The target is a ricin-type beta-trefoil lectin domain from Campylobacterales: MRLFLLLFIAVFAFAKEPHHIKLVDNLDRKSDGYCLDVLGSGRYIRYDMPLQGHNCKPGLYADEAFVFENEQIYSPVTNMCVTIAGVNNSVLDYTPLVLQPCSLDSAFVNAKFMQAFEFTKNQKIKHKYSDMCLEMGESSDSTFSKEHTWRTLYMKNCDKVDTARSTWKFDS

The starting design is a 76-residue minibinder: MREIFIIYLEIPEEDVNEIAEKIYKFASENKIPIHIKGEKRGNRYRVKIKLAASKEAGDKLLKFIRQIPEVTIVSR

Predicted structure:
């Protein structure tokens, strides 16, 4: 009985739980830093608008909650996967990321190719099949509120990324 | 001053892959993250381009697209 409870807790504690995907460096947000974020204004722009960097919200809000599992980055609230929005299997510098149904192709997007990521030993989120890494933009700007800032989010050649804007950790 | 833009295009089916690549390449060269989504409607594609960018970057992209002969920019 006790062993069964311990196994249940151990399974629950693995990386299958939702988490932030957060920059190690807080940049200009000294207290809260920057998180991967679904563009949160208006319900009709959540999943096929480019994802953004946004100051991390306290707690684990749905638009900043992801599961990095099976080489995919899953959004529980949308039941979708982070997808590189490249054209014809190409990933150029400054290609954004969007939410798409997991493992479903679209007009220009091969899902197995564009939804596969790895977390490297240097804490990069890299496209599995290319030399492209996840990076936040070099400038921030306010949203509707002075208390909230955002940055662009895109893929860029791993040899050209800025370390502070491309090094990630997983927080809850 | 980052803004959200949605550009609506109609492109002939036979041209859509080449034109989408052309627009994508231009955006990459100009550091403009864009999402191009297409839906087939008969012999044409209805194409949306979604981006968060400065007004200057959005205007630059739109100016480039207007120079492509096979493309019709639609309002919406």
């Amino acid at each position: 009985m006790r062993l069964f409870l311990l196994l249940f807790i151990a399974v629950f504690a693995f990386a299958k739980e939702p988490h932030h995907i957060k920059l190690v460096d807080n940049l200009d947000r000294k207290s809260d830093g920057y998180c991967l974020d679904v563009l949160g204004s208006g319900r009709y722009i959540r999943y096929d608008m480019p994802l953004q960097g946004h100051n991390c919200k306290p707690g684990l809000y749905a638009d900043e909650a992801f599961v990095f599992e099976n080489e995919q980055i899953y959004s529980p609230v949308t039941n979708m996967c982070v997808t590189i929005a490249g054209v014809n299997n190409s990933v150029l510098d400054y290609t954004p990321l969007v939410l798409q149904p997991c493992s479903l192709d679209s007009a220009f997007v091969n899902a197995k190719f564009m939804q596969a990521f790895e977390f490297t030993k240097n804490q990069k989120i890299k496209h599995k099949y290319s030399d492209m890494c996840l990076e936040m933009g070099e400038s921030s700007d306010s949203t509707f509120s002075k208390e909230h800032t955002w940055r662009t989010l895109y893929m860029k050649n791993c040899d050209k990324v800025d370390t502070a804007r491309s090094t990630w950790k997983f927080d809850s | 001053m980052r803004e959200i833009f949605i550009i609506y295009l109609e492109i002939p089916e036979e041209d859509v892959n080449e034109i989408a690549e052309k627009i994508y390449k231009f955006a990459s060269e100009n550091k403009i993250p864009i999402h191009i989504k297409g839906e087939k409607r008969g012999n044409r594609y209805r194409v949306k381009i979604k981006l968060a960018a400065s007004k200057e970057a959005g205007d630059k992209l739109l100016k480039f697209i207007r120079q492509i002969p096979e493309v019709t920019i639609v309002s919406r």

The site is built largely from target loops. The binder's first helix lies along the target stretch from G86 to T95, its strands face target D48 and M49, and its N-terminus reaches target D141 and W150. Every structure and binding effect here is a computed estimate, plausible perhaps, but never measured. Mutations always refer to the binder.

Trial 1 makes E21D/Y24Q/Y45W in the starting design. On the helix, E21 hydrogen-bonds to target N88, while Y24 lies against target G86, V87, L92 and T95 and forms several hydrogen bonds. Y45, on the third strand, has no lasting contact. With these mutations adopted, the target is predicted to be held more tightly, and all three are carried forward. D21 only grazes the target, and Q24 makes a smaller contact that includes a hydrogen bond to the target's V87 backbone. W45 reaches target A107 and F108, and covering this hydrophobic patch may explain the gain, though no mutation is tested alone.

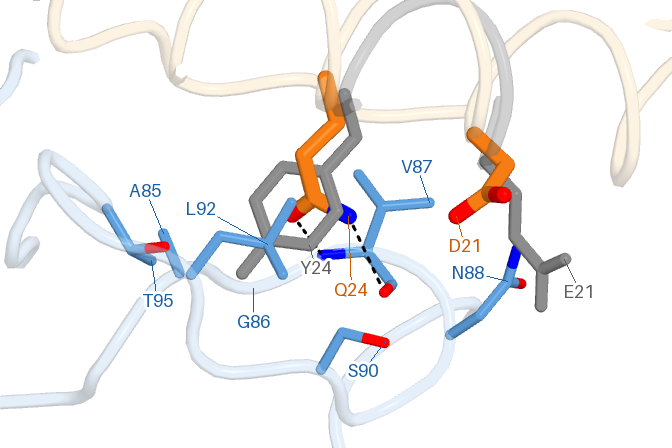
Y24Q and E21D near target V87, N88 and L92, with old side chains gray, new ones orange and target residues blue. The close-ups each come from a single predicted structure, whose polar contacts are dashed; the description keeps to bonds found in a majority of the models.

Trial 2 is R2A/I32Y. R2 rests on target L39, T143 and W150 and hydrogen-bonds to target Q52; loop residue I32 brushes target Y94. Per the model, binding moves downward from the running best. A2 retains only target W150, and Y32 adds no real contact, so losing the long arginine is a plausible cause.

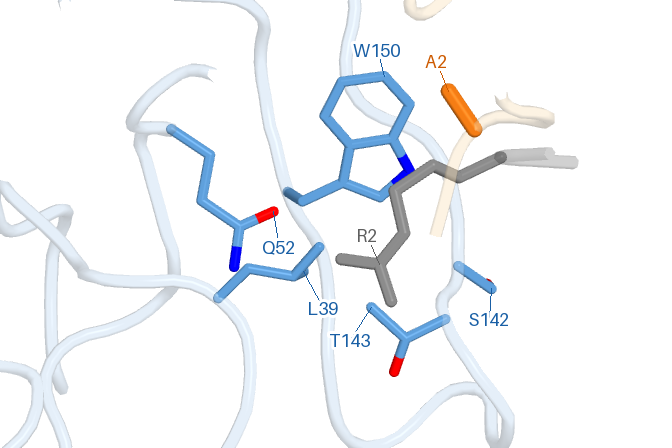
R2A beside target L39, Q52, T143 and W150.

Trial 3 is A20L/P33F/I34E. Helix residue A20 skims target V87. In the following loop, P33 sits against target P96, T152 and Y154, and I34 lightly meets target A85 and P96. The computed call is binding greatly weakened, with no reliable placement of the binder. Crowding at 20 or 33, or a charge near nonpolar surface at 34, could be responsible.

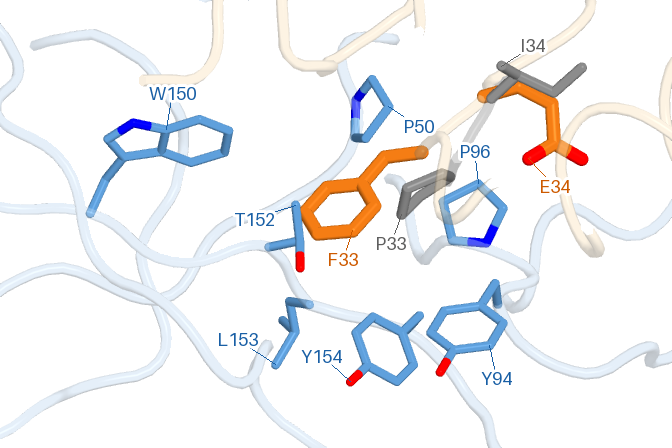
P33F and I34E laid onto the earlier pose, near target P96, T152 and Y154.

Trial 4 is R2K/I36L. R2 has the contacts just described, and I36, on the second strand, presses against target V87 and F108. The variant is predicted to lower affinity sharply, and no credible complex emerges. Both swaps look conservative, but leucine branches differently from isoleucine and is less suited to strands, which may matter here.

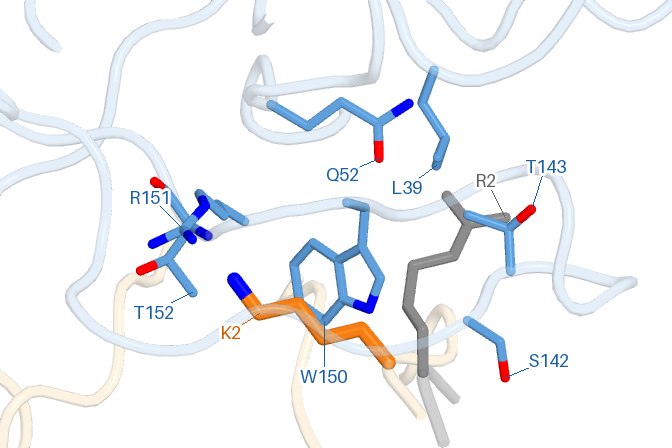
R2K laid onto the earlier pose, near target L39, Q52 and W150.

Trial 5 is K31W/K50Q. Loop residue K31 leans on target Y94, and K50, on the third strand, on target D48 and M49. This binder is expected to grip much more loosely. Yet W31 still meets target Y94, and Q50 keeps both neighbours while adding hydrogen bonds to target D48. The contacts do not explain the drop.

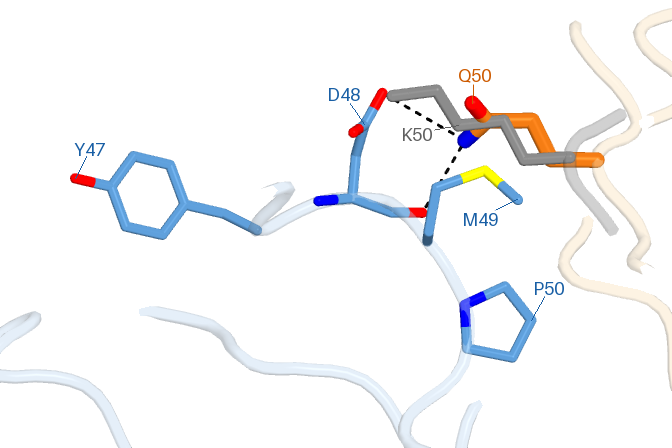
K50Q beside target D48 and M49.

Trial 6 is Q24Y/P33L/A52E. Q24 contacts target V87 and L92, P33 contacts target P96, T152 and Y154, and A52, on the third strand, grazes target M49 and W150. Versus the running best, predicted binding is far worse, and the binder's position is uncertain. The starting design accommodates Y24, so suspicion falls more on losing the rigid proline or placing a charge beside hydrophobic residues.

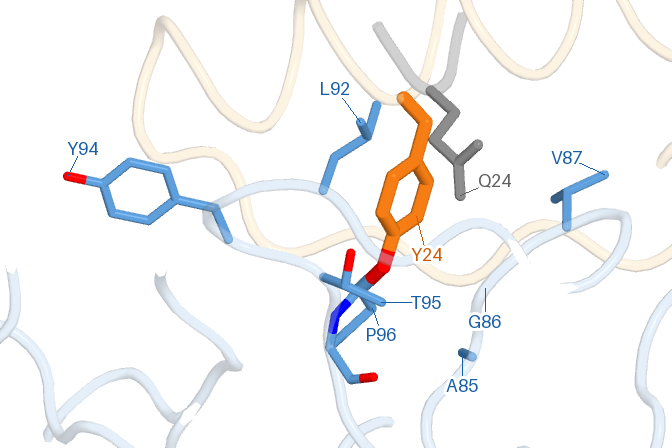
Q24Y near target V87, L92 and T95.

Trial 7 is R2E/I34F/A52L. R2 lies across target L39, T143 and W150, while I34 and A52 make only glancing contacts. Should these be adopted, the modelled hold on the target becomes much weaker. L52 gains target L39 and W150, and F34 hardly engages, but E2 sits close to the like-charged target D141. Repulsion may outweigh the added packing.

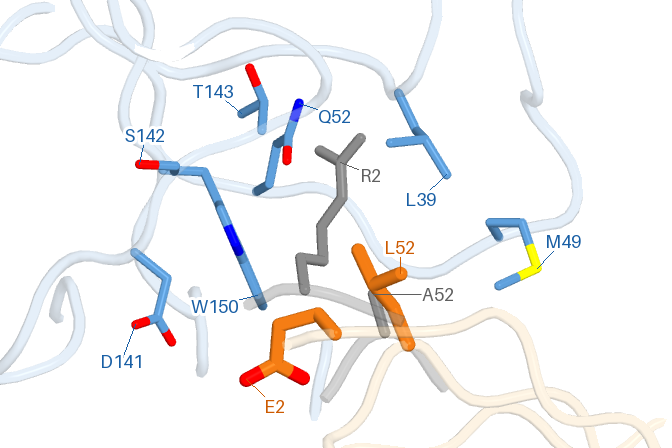
R2E and A52L near target L39, D141 and W150.

Trial 8 is N17F/L51F. Helix residue N17 hydrogen-bonds through its backbone to target N88, and strand residue L51 brushes target M49 and P50. Per the model, binding moves upward, making this the running best. F17 keeps the hydrogen bond and lays its ring against target N88 and F108, while A20 settles onto target V87 and F108. F51 remains peripheral, so fuller burial of the hydrophobic patch seems the likelier reason.

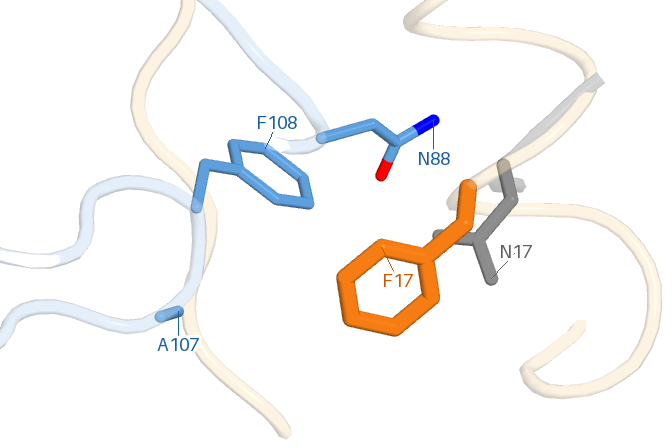
N17F beside target N88, A107 and F108.

Trial 9 is R2K/A20V/G38A. R2 now only skims target D141 and W150, A20 nestles against target V87 and F108, and strand residue G38 grazes target A107 and F108. The predicted verdict is much weaker binding, without a dependable pose. Positions 20 and 38 face the same patch, where there may be little room for extra atoms.

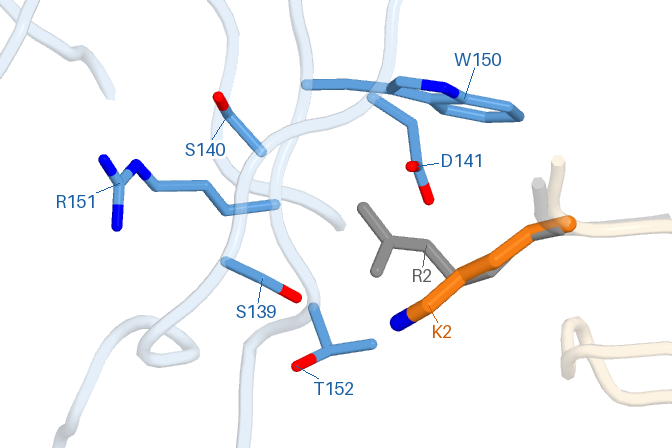
R2K laid onto the earlier pose, near target D141 and W150.

Trial 10 is I4V/V16T/K25R. I4, on the first strand, contacts target M49. On the helix, V16 contacts target F108 and K25 brushes target L92. The model marks the variant as strongly affinity-lowering and cannot place it reliably. Threonine brings a hydroxyl to a hydrophobic contact, one possible cause among the three changes.

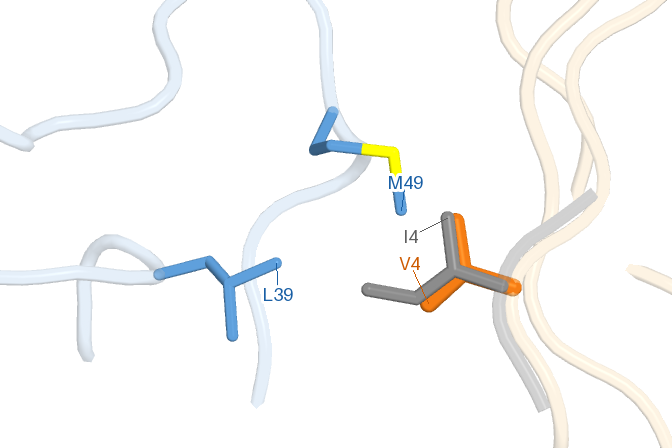
I4V laid onto the earlier pose, near target L39 and M49.

Trial 11 is I4P/K50F/A52M. All three positions face target M49: I4 rests on it, K50 spans it and target D48, and A52 just reaches it. This binder is predicted to bind more tightly and becomes the running best. P4 makes little contact, F50 covers target D48 and M49, and M52 extends to target M49 and W150. R2 also gains a hydrogen bond to the target's S139 backbone. Better nonpolar cover around target M49 may help, although the earlier L52 variant suggests that adding bulk is no guarantee.

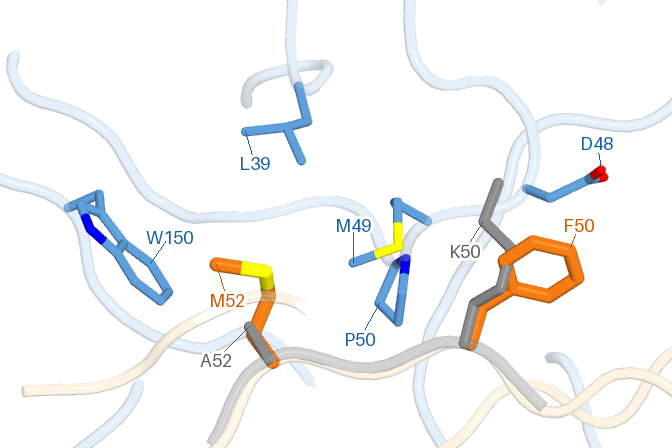
K50F and A52M near target D48, M49 and W150.

Trial 12 is F17Y/D21E/K25V, all on the helix. F17 lies against target N88 and F108, D21 grazes target N88, and K25 now rests on target L92. Versus the running best, predicted binding is about equal, so the mutations are not kept. Y17 preserves the ring's contacts and E21 restores a hydrogen bond to target N88, but V25 and Q24 pull back from target L92. Gains and losses may cancel.

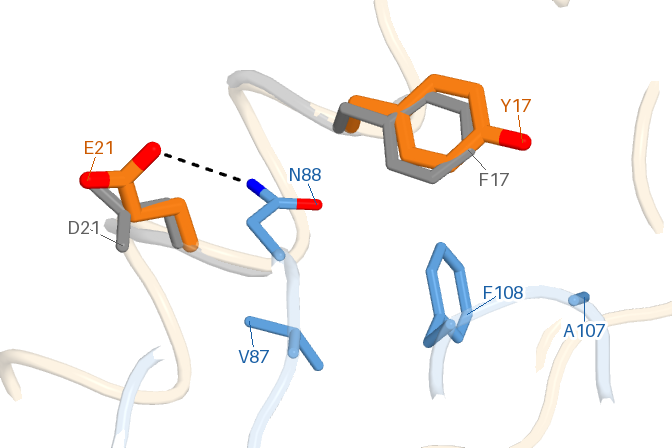
F17Y and D21E near target N88 and F108.

Trial 13 is K31R/I34S. K31 leans on target Y94, and I34 skims target A85, Y94 and P96. With these mutations, the target is expected to be held about as tightly, and the running best stands. Both new residues reproduce the old contacts, suggesting that position 34 does not need a hydrophobic side chain.

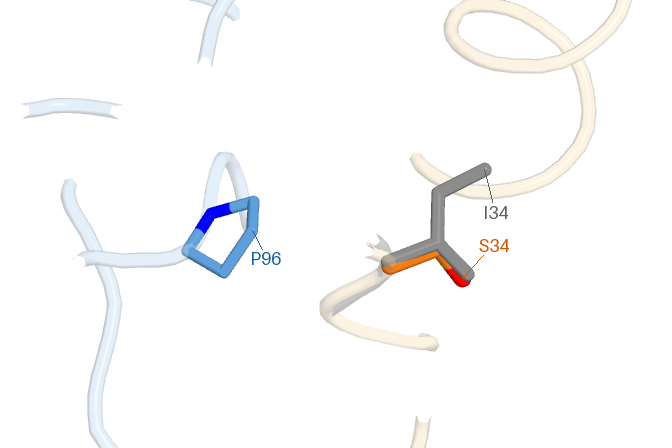
I34S beside target P96.

Trial 14 is Q24L/I34K. Q24 hydrogen-bonds to the target's V87 backbone and touches target L92, while I34 remains peripheral. Per the model, binding falls steeply, leaving no trustworthy pose. Leucine cannot make that side-chain hydrogen bond, and lysine brings charge near target P96; either could be costly.

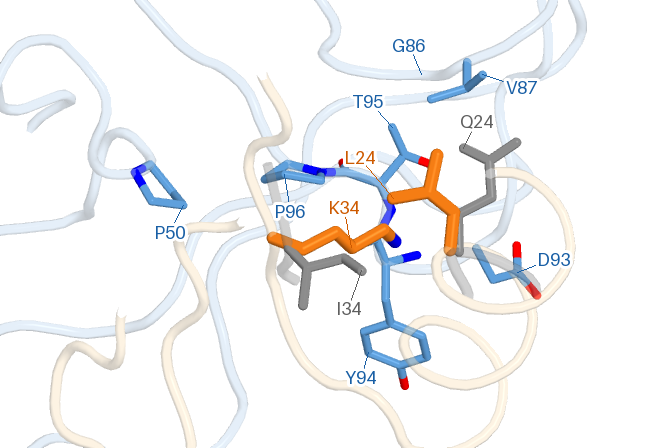
Q24L and I34K laid onto the earlier pose, near target V87, Y94 and P96.

Trial 15 is A20I/F50M/F51N. A20 meets target V87 and F108, F50 covers target D48 and M49, and F51 brushes target M49 and P50. The computed call is weakened binding. I20 keeps both partners, but M50 loses target M49, N51 loses contact, and R2 gives up hydrogen bonds to target S139 and D141. The binder may have shifted slightly in its seat.

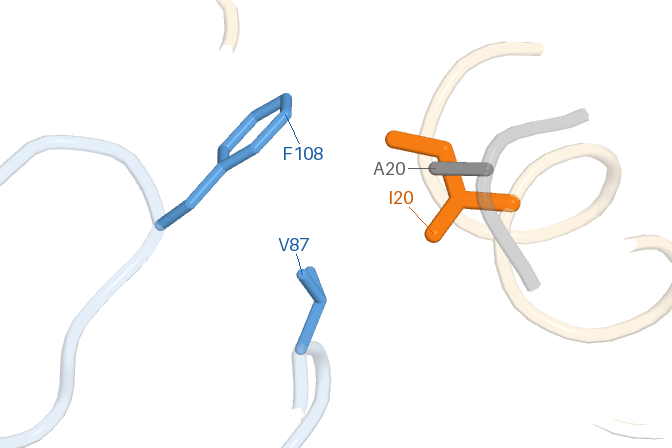
A20I beside target V87 and F108.

Trial 16 is Q24Y/F50I/F51L. Q24 contacts target V87 and L92, and both phenylalanines face target M49. The variant is predicted to lower affinity. Y24 recovers its broad original contacts, yet I50 loses target M49, L51 disengages, and R2 sheds the same hydrogen bonds. Both trials that replace F51 show this pattern, hinting that it helps position the strand, though position 50 changes each time too.

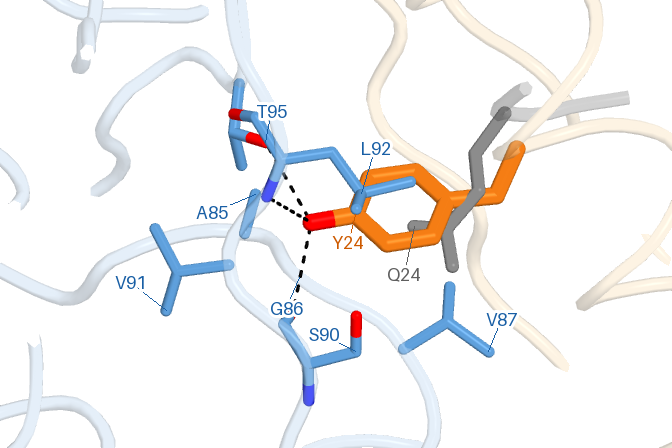
Q24Y near target G86, V87, S90, L92 and T95.

Trial 17 is R2K/F50M. R2 forms a salt bridge with target D141, hydrogen-bonds to target S139 and rests on target W150 and T152; F50 covers target D48 and M49. This binder is expected to bind much like the running best, which stays. K2 keeps the salt bridge and M50 keeps both neighbours. The earlier poor predictions involving R2K or F50M therefore probably reflect their companion mutations or backgrounds.

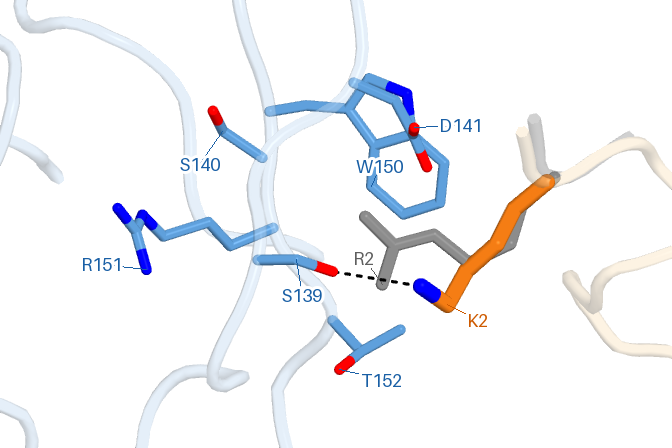
R2K near target S139, D141, W150 and T152.

The overall best comes from trial 11 and carries I4P/N17F/E21D/Y24Q/Y45W/K50F/L51F/A52M. It is predicted to bind far better than the start, with a confidently modelled interface: MREPFIIYLEIPEEDVFEIADKIQKFASENKIPIHIKGEKRGNRWRVKIFFMASKEAGDKLLKFIRQIPEVTIVSR

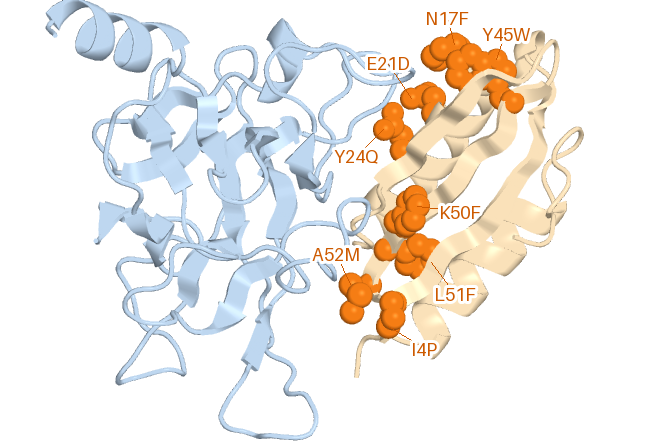
The final complex, with the target pale blue, the binder pale orange and side chains that differ from the start as orange spheres.

The predictions favor a binder that surrounds target V87 and F108 with nonpolar side chains: V16, I36, W45, an aromatic ring at 17 and a small alanine at 20. Around target M49 and W150, they favor phenylalanine or methionine at 50, together with F51 and M52. Position 2 suits a long, positive side chain beside target D141. Q24 and S28 supply hydrogen bonds to the target backbone, P33 fits against target P96 and Y154, lysine or arginine at 31 covers target Y94, and H35 and K37 engage target D48.

The changes to avoid, with the caveat that each was tried alongside others, are alanine or an acid at 2, larger residues at 20, replacement of P33, charged or bulky aromatic residues at 34, and polar substitutions at 16 or 52. Extra hydrogen bonds alone do not ensure better predicted binding.